# Reading a nanobody interface on a DUF3253 protein

Our target is a DUF3253 domain-containing protein from Alphaproteobacteria: MQKQSDNAVIDRTIMALLATLESGKSLDPTLVARQIAGPDEQKWRLVMKPIRARAIALAHDESLVILRKGKPADPDNFKGLYRLGPVE

Our starting binder is a nanobody: QVQLVESGGGLVQAGGSLRLSCAASGRIRIGDAMGWFRQAPGKEREFVAAIMRIIDITYYADSVKGRFTISRDNAKNTVYLQMNSLKPEDTAVYYCAALRVRPGVPITVSLVDYWGQGTQVTVSS

Structure prediction before any mutation:
Amino acid sequence: MQKQSDNAVIDRTIMALLATLESGKSLDPTLVARQIAGPDEQKWRLVMKPIRARAIALAHDESLVILRKGKPADPDNFKGLYRLGPVE
Amino acid sequence: QVQLVESGGGLVQAGGSLRLSCAASGRIRIGDAMGWFRQAPGKEREFVAAIMRIIDITYYADSVKGRFTISRDNAKNTVYLQMNSLKPEDTAVYYCAALRVRPGVPITVSLVDYWGQGTQVTVSS
Repeated sequence: MQKQSDNAVIDRTIMALLATLESGKSLDPTLVARQIAGPDEQKWRLVMKPIRARAIALAHDESLVILRKGKPADPDNFKGLYRLGPVE
Repeated sequence: QVQLVESGGGLVQAGGSLRLSCAASGRIRIGDAMGWFRQAPGKEREFVAAIMRIIDITYYADSVKGRFTISRDNAKNTVYLQMNSLKPEDTAVYYCAALRVRPGVPITVSLVDYWGQGTQVTVSS
């Protein structure tokens, strides 16, 4: 559904935002969406599913960690709110 | 797995320039960086510069800022280190590295997953 160029934009945006995190912090995926699509919620909400898909792929690549309630989550089996963290 | 091959080292007079290259074979993780460390005689291997694989974020040791520039060519899976205004203190074996960079964590050898064989840079006064 999503073009590979869109995946590259998402990947770069995630990695750039992770690189600017303060130590011990995590990244809100809605910030990734707003960076890509701007501040209008009706627009950035539309990229949340593609962002989640790339987060899962990047977790499998060991390029980030998906976090729930501050703890690593299984990228193949998680629901609800999540955050993104740098790998350890 | 990943092999890193450096080239471009040599002998140069102080104030001169050299450009190092490092070609990677194999897969570097999307979130990883490539970069350079160096080891002078009798000293520990120290960080020089790194660049992220997919974003234009670079890191430099304080001792080389303003003199060295790291760049990459992803089509060739290669990174370059342009070394200008060289000083005798820059004399070292320069090692290419594939490494992880984490926010707020100093870049040290502990973050390196793969090393090249090294190339000698000698700066004469």

The site combines target helix residues, including Arg12, Met15, Ala19, Leu58 and Asp61, with loops containing Leu21, Glu62, Ser63 and Pro86 through Glu88. Numbering is sequential along each chain, with no antibody scheme.

Every structure here is predicted, and every verdict on binding is computed from those structures, not measured. Each trial mutates the best nanobody so far, which we'll call the template.

## Trial 1: Gly31→Ser

We begin in CDR1, where Gly31 makes a backbone hydrogen bond to target Ser63. Against the template, the serine variant's predicted binding is judged worse.

Serine hydrogen-bonds to and rests against target Ser63, but its neighbour Ile30 shifts toward target Asp11 and loses its packing and backbone bond with target Asp61. Even a small side chain seems to displace this loop, so we keep glycine.

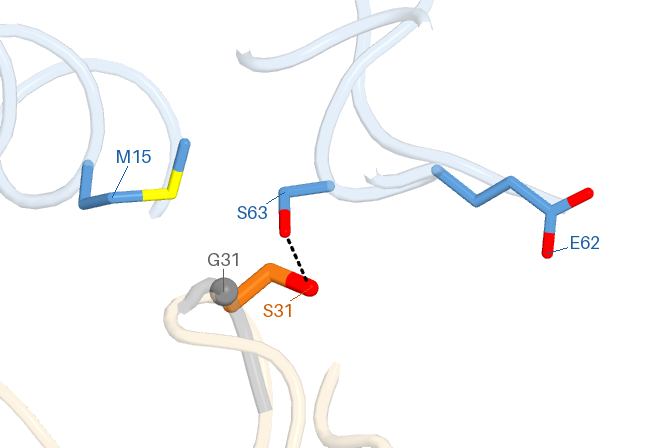
Gly31→Ser beside target Met15, Glu62 and Ser63, with the old side chain gray, the new one orange and target residues blue. In every panel, a dashed line is a polar contact in that particular model; the discussion ignores those that don't recur across predictions.

## Trial 2: Arg27→Ser

Arg27, also in CDR1, forms a salt bridge with target Asp61. With serine, the binder likely ranks far below the template.

No reliable binding pose emerges. Serine presumably lacks the reach and charge to engage that carboxylate.

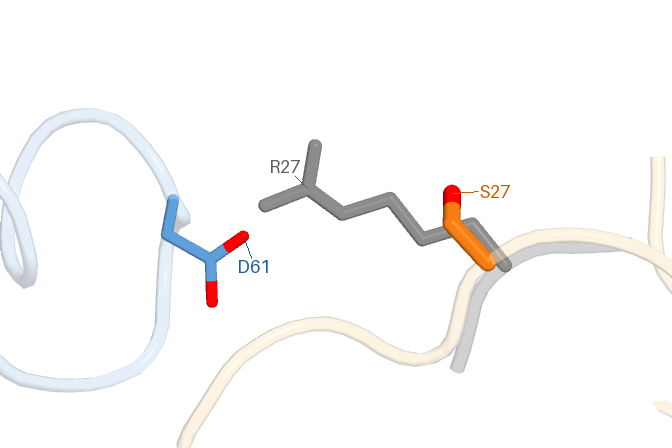
Arg27→Ser near target Asp61, overlaid on the template's pose.

## Trial 3: Ile30→Asp

Ile30 packs against target Leu58 and Asp61, and its backbone hydrogen-bonds to the latter. The aspartate variant is predicted to bind far less strongly.

The model cannot place it with confidence. We have probably traded a hydrophobic contact for repulsion between two acids.

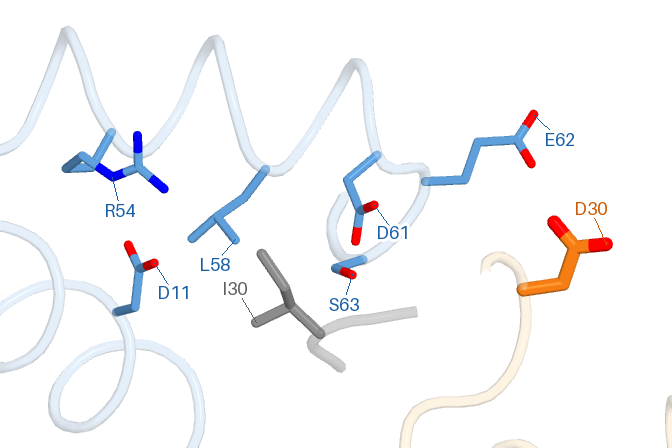
Ile30→Asp near target Leu58 and Asp61, overlaid on the template's pose.

## Trial 4: Gly31→Ser and Ile54→Met

Gly31 bonds to target Ser63, while Ile54 in CDR2 lies against target Asp11, Arg12 and Met15. Modelling both mutations together suggests much poorer binding.

The pose is now uncertain. Serine alone cost less, so flexible methionine may fit the helix poorly, though we never see it by itself.

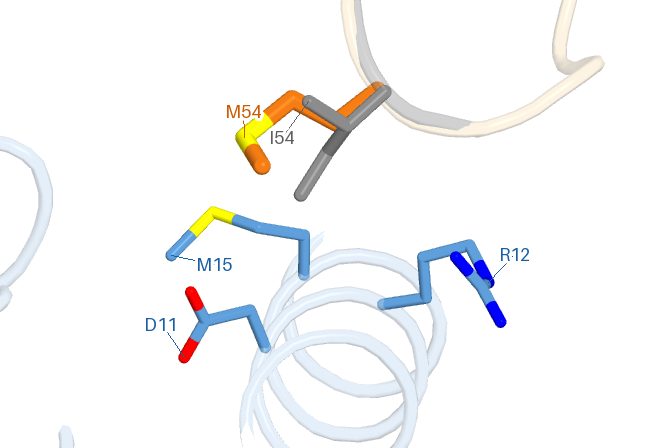
Ile54→Met near target Asp11, Arg12 and Met15, overlaid on the template's pose.

## Trial 5: Gly31→Phe

Now an aromatic ring replaces the glycine that bonds to target Ser63. Its computed binding is judged far worse than the template's.

There is no dependable pose. If serine already crowds this spot, phenylalanine should crowd it more.

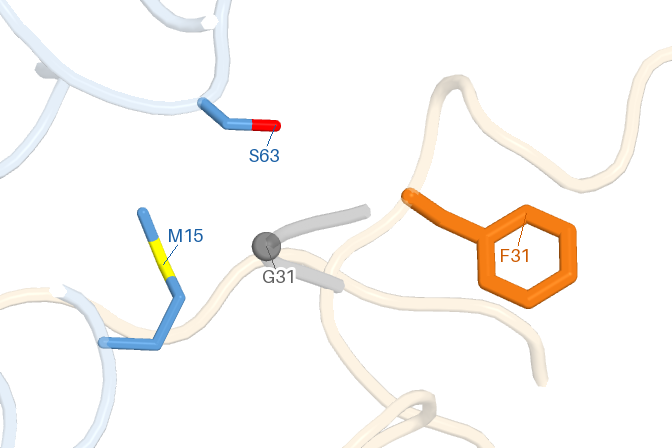
Gly31→Phe near target Met15 and Ser63, overlaid on the template's pose.

## Trial 6: Arg27→Lys and Leu99→Met

Arg27 pairs with target Asp61, and Leu99 in CDR3 has no consistent target contact. With both mutations, the binder is expected to rank above the template.

Lysine preserves the salt bridge, consistent with a preference for a long, positive side chain, while methionine makes no lasting contact. We cannot say which brings the gain, and both enter the new template.

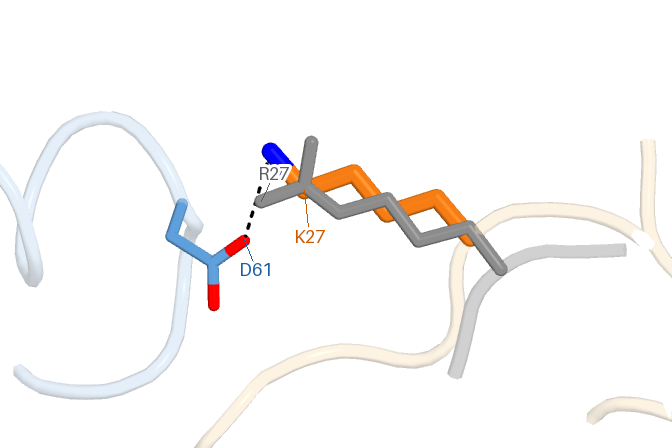
Arg27→Lys beside target Asp61.

## Trial 7: Ile30→Phe and Ile55→Tyr

Ile30 packs on target Leu58 and Asp61, its backbone now bonding to both Asp61 and Ser63. Ile55 in CDR2 covers target Arg12, Met15 and Ala16. In the prediction, this double variant binds far less strongly.

No convincing pose remains. Either ring could be too bulky, and this trial cannot separate them.

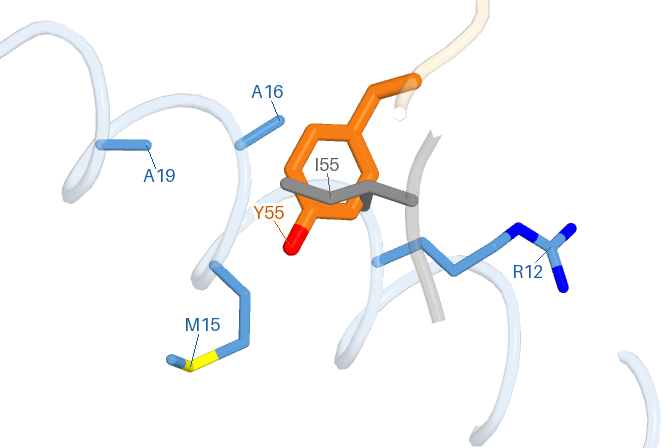
Ile55→Tyr near target Arg12, Met15, Ala16 and Ala19.

## Trial 8: Ile30→Leu

Next, the isoleucine against target Leu58 and Asp61 becomes its isomer. The calculation suggests essentially unchanged binding.

Leucine retains the packing on target Leu58 and both backbone bonds, although it no longer packs on target Asp61. An aliphatic group of this size seems sufficient. The template keeps isoleucine.

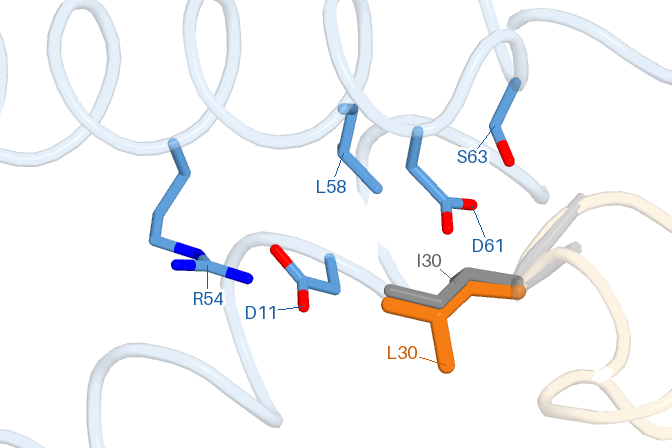
Ile30→Leu near target Leu58, Asp61 and Ser63.

## Trial 9: Val105→Arg

Val105 in CDR3 makes no steady contact with the target. Set against the template, the arginine variant has better predicted binding.

Arginine only grazes target Ser23 and Glu88. Attraction to the glutamate may help, but such faint contacts hardly establish a cause. We carry Arg105 forward.

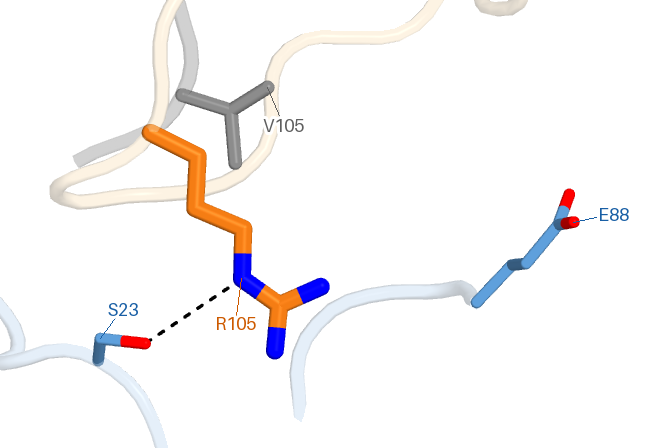
Val105→Arg near target Ser23 and Glu88.

## Trial 10: Val109→Thr

Further along CDR3, Val109 also has no regular target partner. With threonine, the binder likely ranks alongside the template.

Threonine finds no partner either, and its similar shape probably leaves the loop undisturbed. Valine stays.

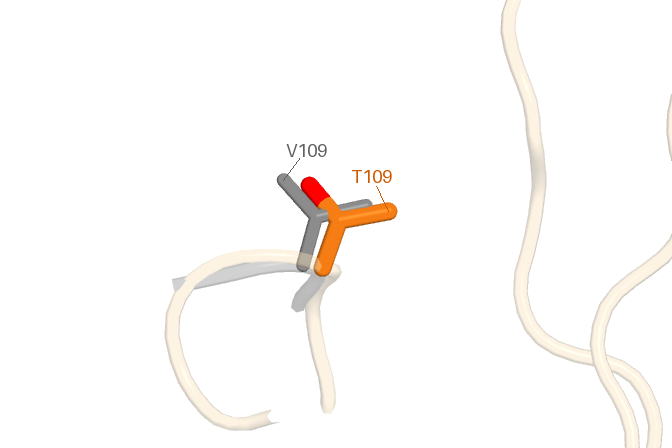
Val109→Thr, with no target residue close enough to draw.

## Trial 11: Arg102→Asp

Arg102 in CDR3 leans on target Glu88 and hydrogen-bonds to its backbone. The aspartate variant appears, by computation, to bind far less strongly.

It has no trustworthy pose. Reversing the charge beside a glutamate plausibly turns attraction into repulsion.

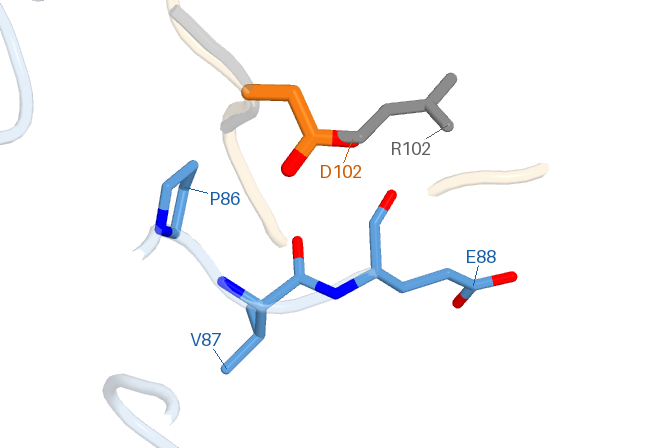
Arg102→Asp near target Pro86, Val87 and Glu88, overlaid on the template's pose.

## Trial 12: Met34→Ile

Met34, at the end of CDR1, has no persistent target contact. Modelling isoleucine here suggests better binding.

Isoleucine has none either, so the contacts don't explain the gain. It might improve packing within the nanobody. Ile34 joins the template.

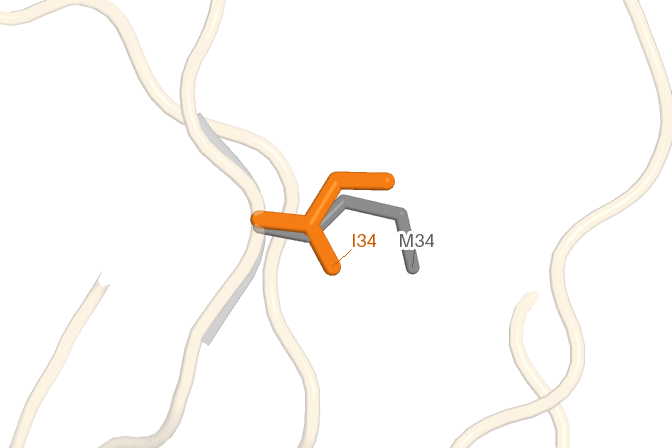
Met34→Ile, with no target residue close enough to draw.

## Trial 13: Pro103→Gln

Pro103 in CDR3 nestles against target Ala19, Leu21 and Pro86. The glutamine variant's predicted binding is judged worse.

Glutamine still touches target Ala19 and hydrogen-bonds to the target backbone at Leu18 and Ala19, but it gives up the other two partners. New hydrogen bonds apparently don't repay the loss of proline's nonpolar fit and rigidity.

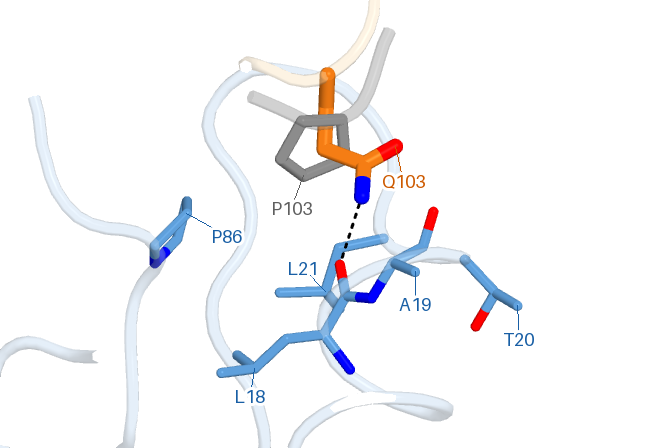
Pro103→Gln near target Leu18, Ala19, Leu21 and Pro86.

## Trial 14: Arg102→Met

In the current template, Arg102 both packs on target Glu88 and forms a salt bridge with it. With methionine, the binder is expected to rank below the template.

The packing survives, but the salt bridge goes. A neutral chain seems less harmful than an acid, yet no substitute for arginine.

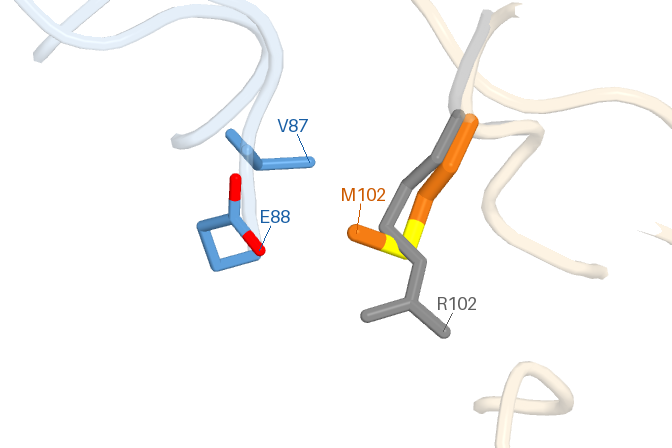
Arg102→Met beside target Val87 and Glu88.

## Trial 15: Ile55→Phe

We return to Ile55, lying on target Arg12, Met15 and Ala16. The phenylalanine variant is predicted to bind far less strongly.

The model again offers no secure pose. This time one ring alone is enough, suggesting that the helix face has too little room for it, and perhaps for the earlier tyrosine.

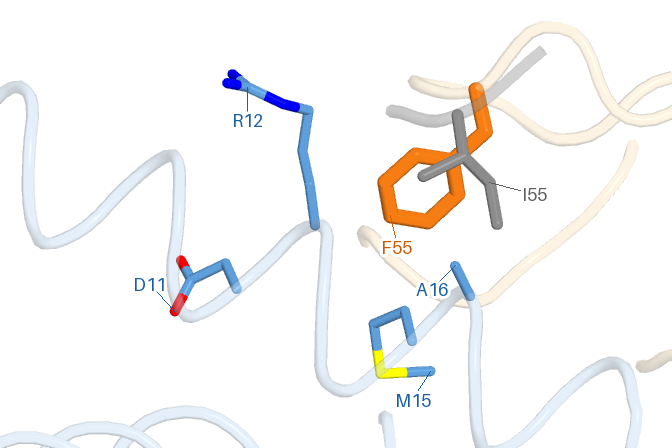
Ile55→Phe near target Asp11, Arg12, Met15 and Ala16.

## Trial 16: Gly31→Leu

Here leucine takes the place of Gly31, whose backbone bonds to target Ser63. The prediction points to much poorer binding.

The complex cannot be confidently modelled. Together with serine and phenylalanine, this suggests a position with almost no spare room, or a backbone shape that suits glycine best.

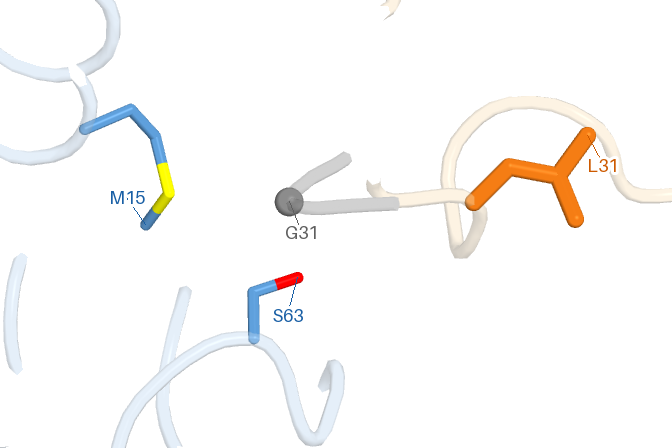
Gly31→Leu near target Met15 and Ser63, overlaid on the template's pose.

## Trial 17: Tyr59→Leu

Tyr59 in CDR2 just brushes target Ala19. Against the template, the leucine variant's computed binding is judged worse.

That light touch disappears, and CDR3 suffers too: Arg102 stops packing on target Glu88, and Pro103 loses target Leu21 and Pro86. The tyrosine may therefore help hold CDR3 in position.

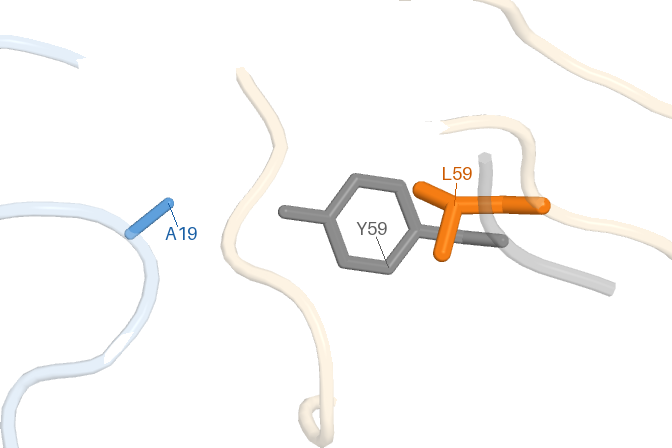
Tyr59→Leu near target Ala19.

## Trial 18: Arg102→Lys

Lysine now replaces the arginine that packs and pairs with target Glu88. With this mutation, the binder likely ranks below the template.

Lysine packs there but forms no salt bridge, despite its charge. Arginine's longer reach and broad guanidinium group probably matter.

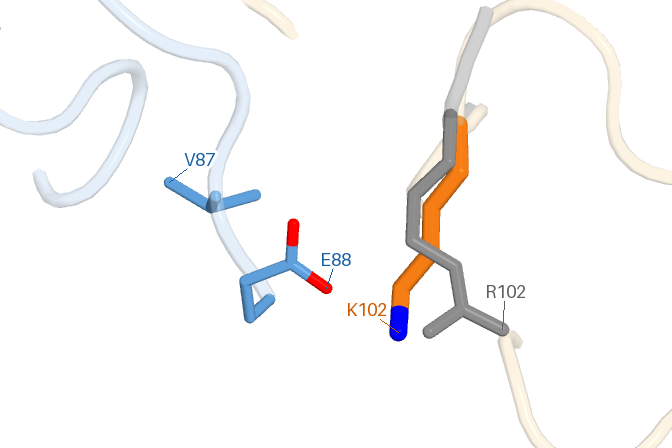
Arg102→Lys beside target Val87 and Glu88.

## What this target wants

The best design carries Arg27→Lys, Met34→Ile, Leu99→Met and Val105→Arg. Its modelled interface is confident, and its predicted binding is far better than that of the starting nanobody.

Its sequence is: QVQLVESGGGLVQAGGSLRLSCAASGKIRIGDAIGWFRQAPGKEREFVAAIMRIIDITYYADSVKGRFTISRDNAKNTVYLQMNSLKPEDTAVYYCAAMRVRPGRPITVSLVDYWGQGTQVTVSS

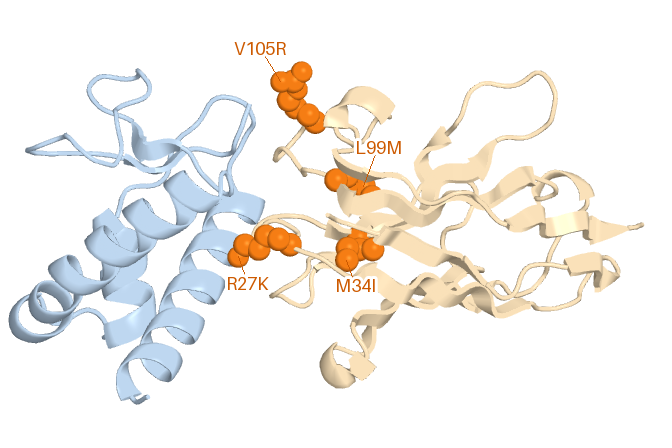
The final complex, with the target pale blue, the binder pale orange and side chains that differ from the start as orange spheres.

None of those four residues is among the final model's main contacts, not even Lys27, so the gains may be largely indirect.

In CDR1, the predictions favor glycine at 31 and isoleucine or leucine at 30, packing on target Leu58 while the loop's backbone bonds to target Asp61 and Ser63. They also favor a long, positive residue at 27. Arg29, never varied, pairs with target Glu62.

In CDR2, they favor retaining Ile54 and Ile55 against the target helix around Arg12 and Met15, with firmer evidence for Ile55, and Tyr59 as a likely support for CDR3.

In CDR3, they favor arginine specifically at 102, facing target Glu88, with another nearby at 105, and proline at 103 against target Ala19, Leu21 and Pro86. Arg100, also untested, packs on target Val87.

What the predictions tell us to avoid is an acid at binder position 30 or 102, a side chain at 31, an aromatic ring at 55, and giving up close packing in exchange for a new hydrogen bond.